# Nanobody design against an Aspergillus lipocalin-like domain-containing protein

Target sequence: MPSATGALSANFNNFTGKWNVEGYEAELHGNFSQSVENWQSDATLEYDNVQDLVGTFSVQSGPSYVGVLDISLTLTNQAGKQIKITGPLSSPISQRTPIAGQGSWSIRM

Starting nanobody, numbered sequentially along its chain: QVQLVESGGGLVQAGDSLRLACAASGITSGLVMMGWFRQAPGKEREYIARITWSDGSTYYADSVKGRYTISRDNAKNTAYLQMNSLKPEDTANYYCAALFRYSSGYGSGYESYWGQGTQVTVSS

Backbone model:
Amino acid sequence: MPSATGALSANFNNFTGKWNVEGYEAELHGNFSQSVENWQSDATLEYDNVQDLVGTFSVQSGPSYVGVLDISLTLTNQAGKQIKITGPLSSPISQRTPIAGQGSWSIRM
Amino acid sequence: QVQLVESGGGLVQAGDSLRLACAASGITSGLVMMGWFRQAPGKEREYIARITWSDGSTYYADSVKGRYTISRDNAKNTAYLQMNSLKPEDTANYYCAALFRYSSGYGSGYESYWGQGTQVTVSS
């Protein structure tokens, strides 16, 4: 499964991320359905195809969490494709919090 | 299985120093970071410090910055927490945690492990 390293961070319930994916600058923005402490991660994006990094997505409740030491987000786009983001937290947080949310990609050369 | 064992806690006077150790045994590959947390009675668990295993980079909570130093011994899979200028407010049960990365053909993930804790008591 192809992967790219980059960054993901959150400010309350707002999250943003950025990766260089096969020469494209892939950004995402979105909101979790609940607030979490502020955090950031040097996160790995795992994807099948760079063309899957478009449009809107949901953060799947169940597999997705933040804390205590790491994050794991399972995104499902409008076509049903799964994209996975995992990484260590730069500063661990006090509790492991299951999360859900939604957002969108912005991709450019 | 991975096990984390903390040691070095005890009773000390304000202004004293202590050094905690956290040794990981069982599985040695995939270690990403080790960190320290503490929990005082009636309070939520608080993050203190962590060290990234690959490059030794460190991060400290503001409450302990300048007084605590985290370090590592890669060969022993052991992290150390040097605690200087201890205050009564530092009294807590201190927990070590470690994060491991696992990879497969369908992706990767992380798993964390926790020690049972070592008590540090700082009297005034």
């Amino acid at each position: 499964m192809p992967s790219a390293t980059g960054a993901l961070s959150a400010n309350f319930n707002n999250f943003t991320g950025k990766w260089n994916v096969e020469g494209y600058e892939a950004e995402l923005h979105g909101n979790f359905s609940q607030s979490v402490e502020n955090w950031q991660s040097d996160a790995t994006l795992e994807y099948d195809n760079v063309q899957d990094l478009v449009g809107t997505f949901s953060v799947q409740s169940g597999p997705s969490y933040v804390g205590v030491l790491d994050i794991s987000l399972t995104l499902t786009n409008q076509a049903g494709k799964q994209i996975k983001i995992t990484g260590p937290l730069s500063s661990p947080i006090s509790q492991r919090t299951p999360i859900a949310g939604q957002g969108s990609w912005s991709i450019r050369m | 299985q991975v096990q984390l064992v903390e040691s070095g806690g005890g009773l000390v006077q304000a202004g004293d120093s202590l050094r905690l150790a956290c040794a990981a045994s069982g599985i040695t590959s995939g270690l990403v970071m080790m960190g320290w947390f503490r929990q005082a009675p009636g309070k939520e668990r608080e993050y203190i410090a962590r060290i990234t295993w690959s490059d030794g980079s460190t991060y400290y909570a503001d409450s302990v910055k300048g007084r605590y130093t985290i370090s590592r011994d890669n060969a022993k899979n052991t992290a150390y927490l040097q605690m200087n200028s201890l205050k009564p407010e530092d009294t807590a049960n201190y927990y070590c945690a470690a994060l491991f990365r696992y990879s497969s053909g369908y992706g990767s993930g992380y798993e964390s492990y926790w020690g049972q804790g070592t008590q540090v008591t700082v009297s005034s």

All structures and binding outcomes here are computer predictions, and none is an experimental measurement.

## The CDR loops at the target's strands and loops

The first candidate is M33I+S108G. Binder Met33 only grazes target Leu69, Pro88, Leu89 and Pro92, while Ser108 hydrogen-bonds to target Glu46 through both backbone and side chain. The pair underperforms the starting design in silico. Ile33 remains marginal, and Gly108 loses both bonds, a plausible but unisolated cause. The starting design remains the template, the best design so far.

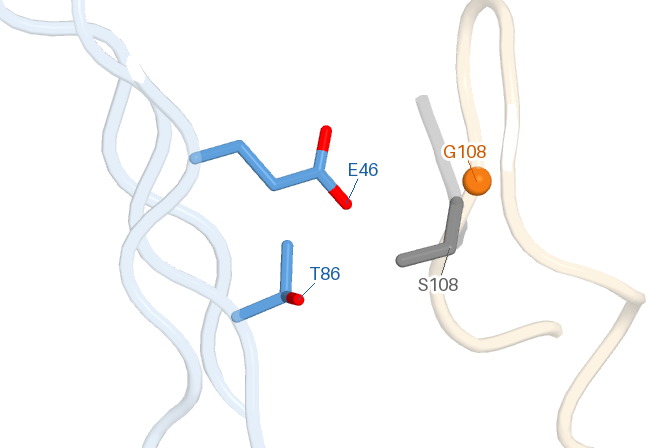
S108G beside target Glu46 and Thr86, with the old side chain gray, the new orange and the target's residues blue. Here and below, any dashes link polar atoms that lie close in one sampled model; a bond that most other predictions lack is treated as absent in the text.

S112K replaces a serine that brushes target Leu69. It underperforms the template by a wide margin. Lys112 forms a salt bridge with target Asp70 but lies near the positive target Arg96. The pose shifts, and although binder Arg50 and Tyr59 gain contacts, Ser108 loses its bonds to target Glu46 and Leu99 its packing on target Leu69. Repulsion and displacement probably outweigh the salt bridge.

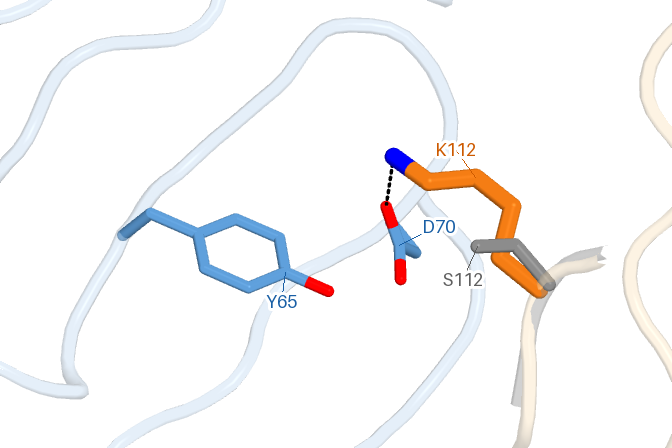
S112K near target Tyr65 and Asp70, with the old binder laid onto the new pose.

Y59F+S112P changes that serine along with Tyr59, which rests against target Ser91. This candidate underperforms. Both new residues keep the old contacts, which leaves the result unexplained, though proline may constrain CDR3 unfavorably.

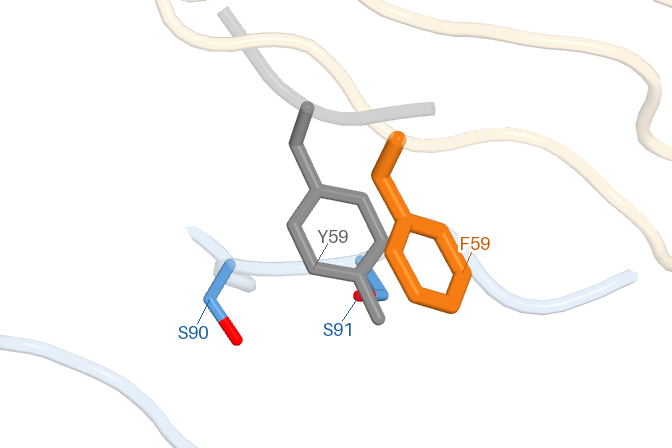
Y59F beside target Ser90 and Ser91.

In R101K+G107S, Arg101 has no lasting target contact and Gly107 only skims target Glu46. The candidate outperforms the template in silico and replaces it. Ser107 now hydrogen-bonds to Glu46, the backbone of binder Ser108 gains a bond to target Lys84, and Lys101 grazes target Thr44. A richer polar network on these strands may be responsible, but neither mutation is tested alone.

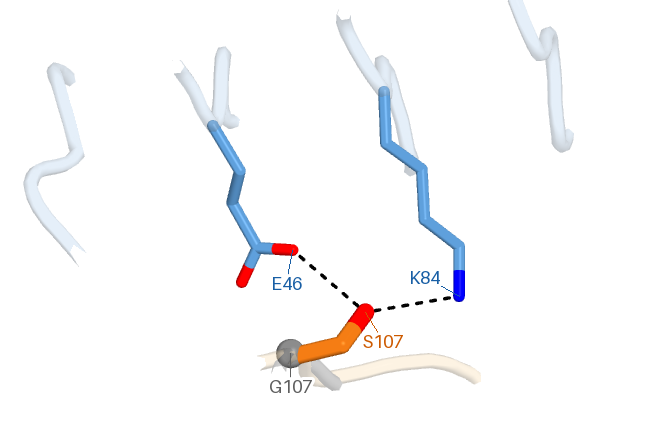
G107S with target Glu46 and Lys84.

W53M+S108G alters Trp53, which has no steady partner, and Ser108, now bonded to target Glu46 and Lys84. The result underperforms the new template. Met53 stays disengaged, and Gly108 retains only the backbone bond to Glu46. Both candidates carrying Gly108 lose ground, suggesting that the serine helps secure this stretch of CDR3.

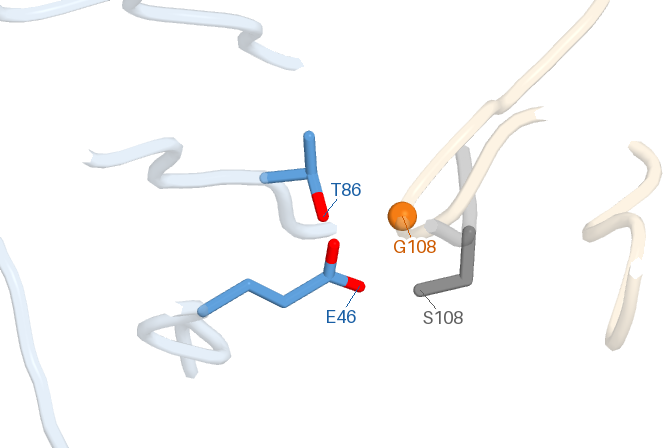
S108G next to target Glu46 and Thr86.

## CDR2 and the base of CDR3

Y59Q+L99Y replaces Tyr59, on target Ser91, and Leu99, nestled against target Leu69, Asp70 and Pro88. It underperforms severely, and the binder can no longer be placed reliably. Tyrosine may fit poorly in a space suited to leucine, although losing the ring at position 59 could contribute.

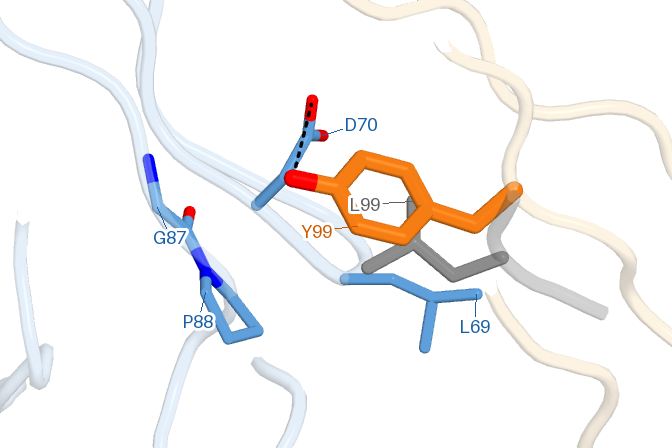
L99Y among target Leu69, Asp70, Gly87 and Pro88.

R50H+S107V changes two hydrogen-bonding residues: Arg50 bonds to the backbone of target Ser90 and leans on target Pro92, while Ser107 bonds to target Glu46. The candidate is about level with the template in silico and is not carried forward. His50 keeps the Pro92 contact, but both bonds disappear, as does binder Tyr59's packing on target Ser91. The contacts do not explain this tolerance, and neither bond appears indispensable.

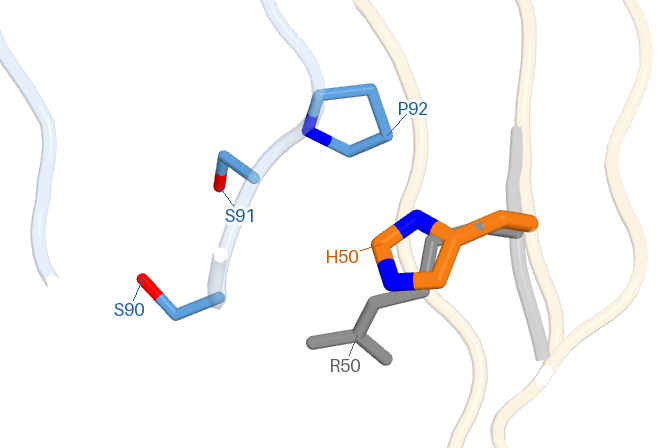
R50H alongside target Ser90, Ser91 and Pro92.

A97H+A98Q enlarges two alanines that scarcely reach target Leu69. This pair underperforms greatly. No dependable complex emerges, perhaps because larger side chains disturb the base of CDR3 beside binder Leu99.

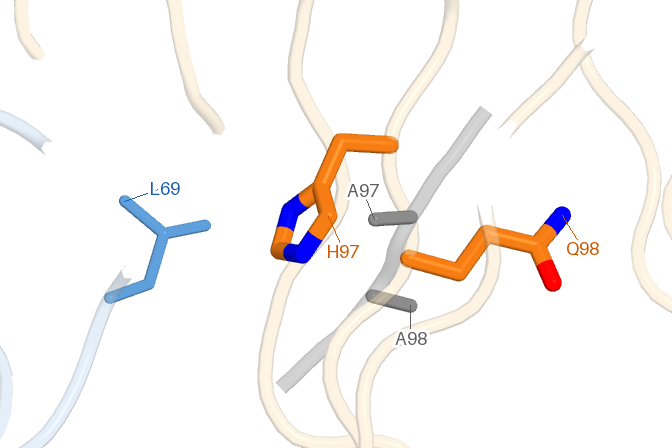
A97H+A98Q near target Leu69.

## CDR3 between target Glu46 and Leu69

Y106F+S112R changes Tyr106, lightly touching target Met1, and Ser112, which in this template sits firmly against target Leu69. In silico, it underperforms by a large margin. Phe106 keeps its faint contact, and binder Met33 gains packing on Leu69. Arg112 bonds to the backbone of target Gly67 and pairs with target Asp70, but it approaches target Arg96. As with lysine, the neighboring like charge may cost more than the new bonds provide.

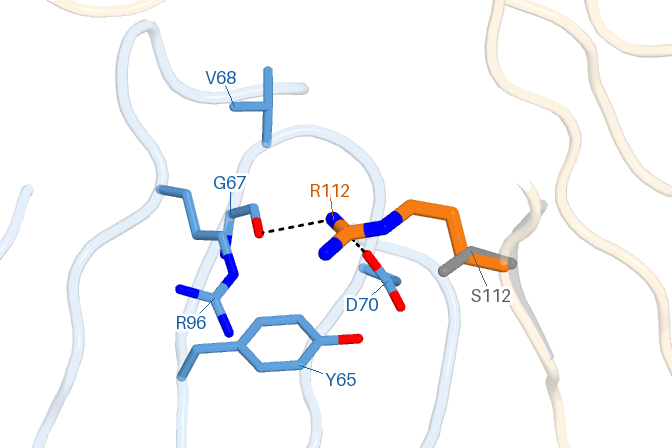
S112R with target Tyr65, Gly67, Val68, Asp70 and Arg96, the old binder laid onto the new pose.

S107D+G109L replaces the serine bonded to target Glu46 and a glycine that grazes target Thr86. The candidate underperforms heavily and yields no trustworthy placement. Aspartate could repel Glu46, while leucine could crowd a turn that needs glycine's flexibility.

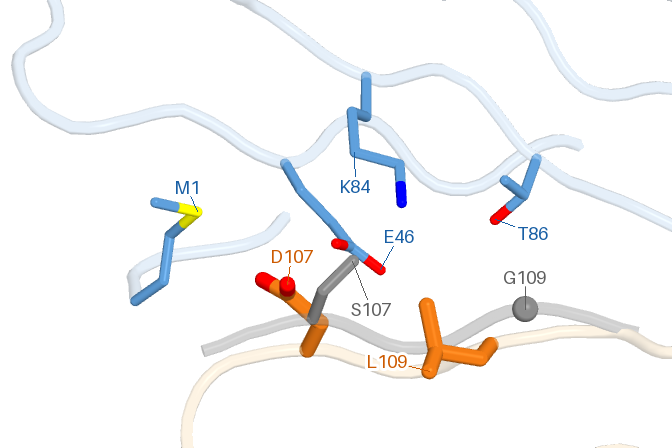
S107D+G109L with target Met1, Glu46, Lys84 and Thr86.

L99V shortens the side chain lying against target Leu69, Asp70 and Pro88. On its own, this mutation underperforms drastically, leaving the binding mode uncertain. Valine is also hydrophobic, so leucine's reach and shape probably matter, a reading consistent with the earlier tyrosine candidate.

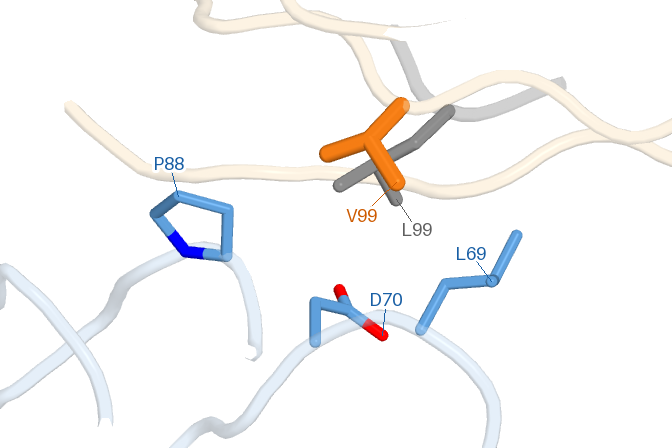
L99V facing target Leu69, Asp70 and Pro88.

S107R+G109A again changes the serine bonded to target Glu46 and the glycine near target Thr86. It strongly underperforms the template. Arg107 merely brushes target Met1, Ser3 and Glu46, and Ala109 skims Glu46 and Thr86. Between them, binder Ser108 loses its backbone bonds to target Glu46 and Lys84, suggesting that the added bulk moves the loop off the strands.

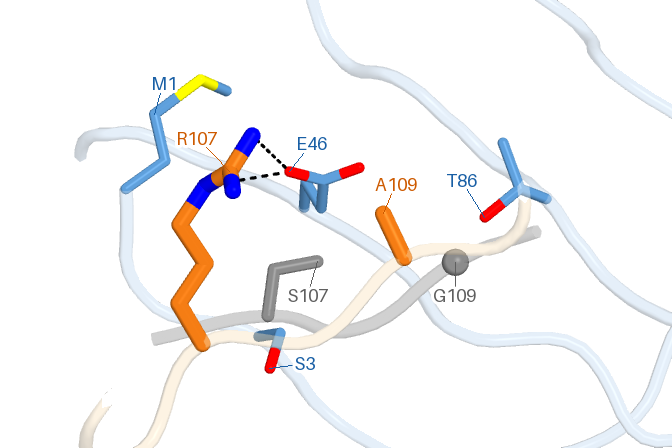
S107R+G109A with target Met1, Ser3, Glu46 and Thr86, the old binder laid onto the new pose.

S107N+S112R swaps the serines that contact target Glu46 and Leu69, respectively. This combination underperforms sharply in silico. Asn107 finds no steady partner, and binder Ser108 loses its bond to target Lys84. Arg112 and binder Met33 both lie against Leu69, and the arginine also bonds to target Tyr65 and Asp70. It again sits near target Arg96, so repulsion and the thinner polar network may both contribute.

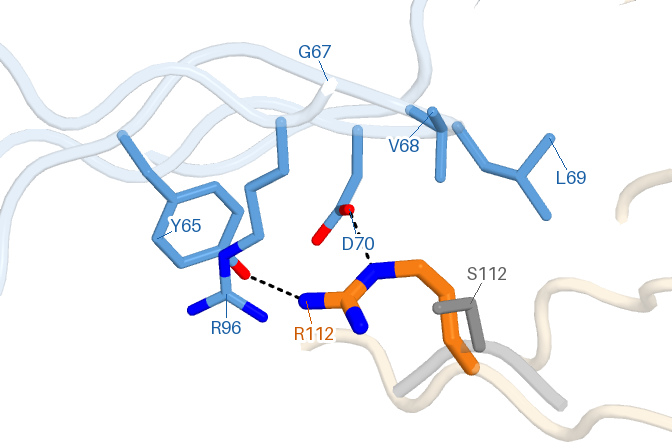
S112R amid target Tyr65, Gly67, Val68, Leu69, Asp70 and Arg96.

## The middle of CDR3 and the contact with target Leu69

S103Y changes a serine with no persistent target contact. It outperforms the template in silico and is carried forward. Tyr103 makes no steady contact either, but binder Tyr106 gains a backbone-to-backbone hydrogen bond with target Met1. The benefit may therefore be indirect, arising from the loop's shape.

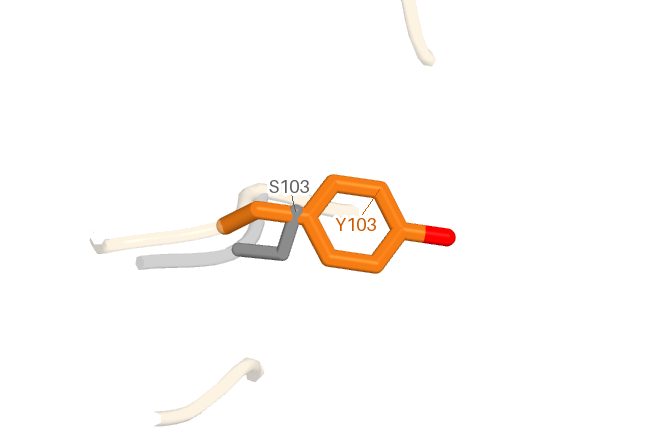
S103Y, with no target residue close enough to be drawn.

S104T+S112T adds a methyl group to both Ser104, which lacks a steady partner, and Ser112, now only grazing target Leu69. Outperforming its predecessor, this candidate becomes the template. Thr104 remains free of lasting contacts, while Thr112 and binder Met33 settle against Leu69. In the framework, Phe37 gains packing on target Ser94, and the Arg45 backbone bonds to target Gln95. Threonine plausibly improves the fit at Leu69 without adding charge, though the two mutations' effects are not separated.

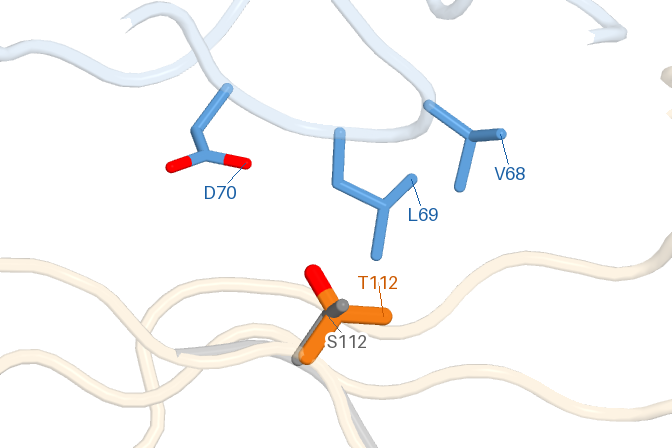
S112T beside target Val68, Leu69 and Asp70.

K101G+T112K replaces Lys101, in faint contact with target Thr44, and the threonine resting on target Leu69. The candidate underperforms by far, with no reliable arrangement of the complex. This agrees with the other positive residues tried at position 112, although Gly101 may also loosen the loop.

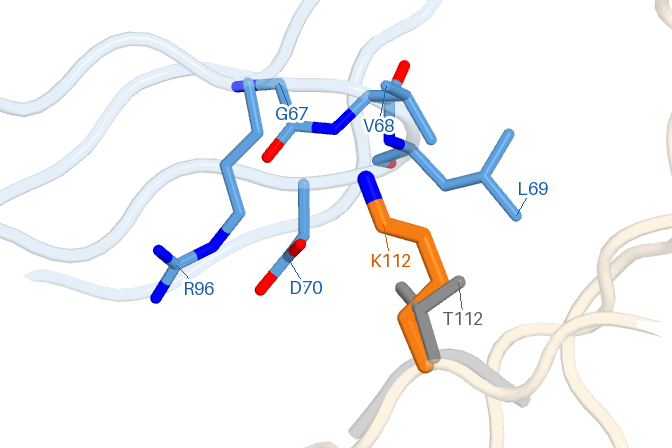
T112K with target Gly67, Val68, Leu69, Asp70 and Arg96, the variant laid onto the earlier design's pose.

## The whole interface

The best design carries R101K+S103Y+S104T+G107S+S112T. It far outperforms the starting nanobody in silico, and its interface is predicted with confidence.

Final sequence: QVQLVESGGGLVQAGDSLRLACAASGITSGLVMMGWFRQAPGKEREYIARITWSDGSTYYADSVKGRYTISRDNAKNTAYLQMNSLKPEDTANYYCAALFKYYTGYSSGYETYWGQGTQVTVSS

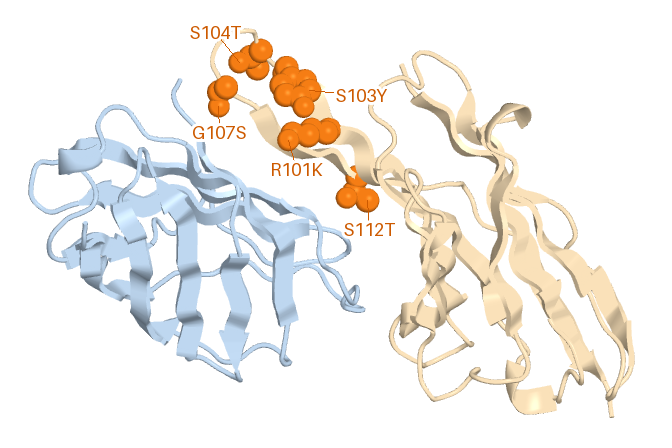
The final complex, with the target pale blue, the binder pale orange and side chains that differ from the start as orange spheres.

The predictions favor a binder that covers target Val68, Leu69 and Pro88 with closely fitting nonpolar surfaces, supplied by Met33, Phe37, Leu99, Tyr110 and Trp114. Leucine at 99 has the clearest support, while the three aromatic residues are never varied. Binder Tyr47, Arg50 and Tyr59 cover the target loop from Ser90 to Pro92, with histidine apparently tolerated at 50.

At target Glu46 and Lys84, the favored CDR3 is compact and able to hydrogen-bond, with serine at 108, serine less strictly at 107, and probably glycine at 109. Position 112 appears to suit a small, neutral side chain such as threonine, and tyrosine at 103 helps without steady contact of its own.

The predictions argue against positive charge at 112, even when it makes a salt bridge, and against resizing Leu99. On the weaker evidence of paired mutations, they also disfavor bulk at 97 and 98, charge at 107, glycine at 108 and larger residues at 109.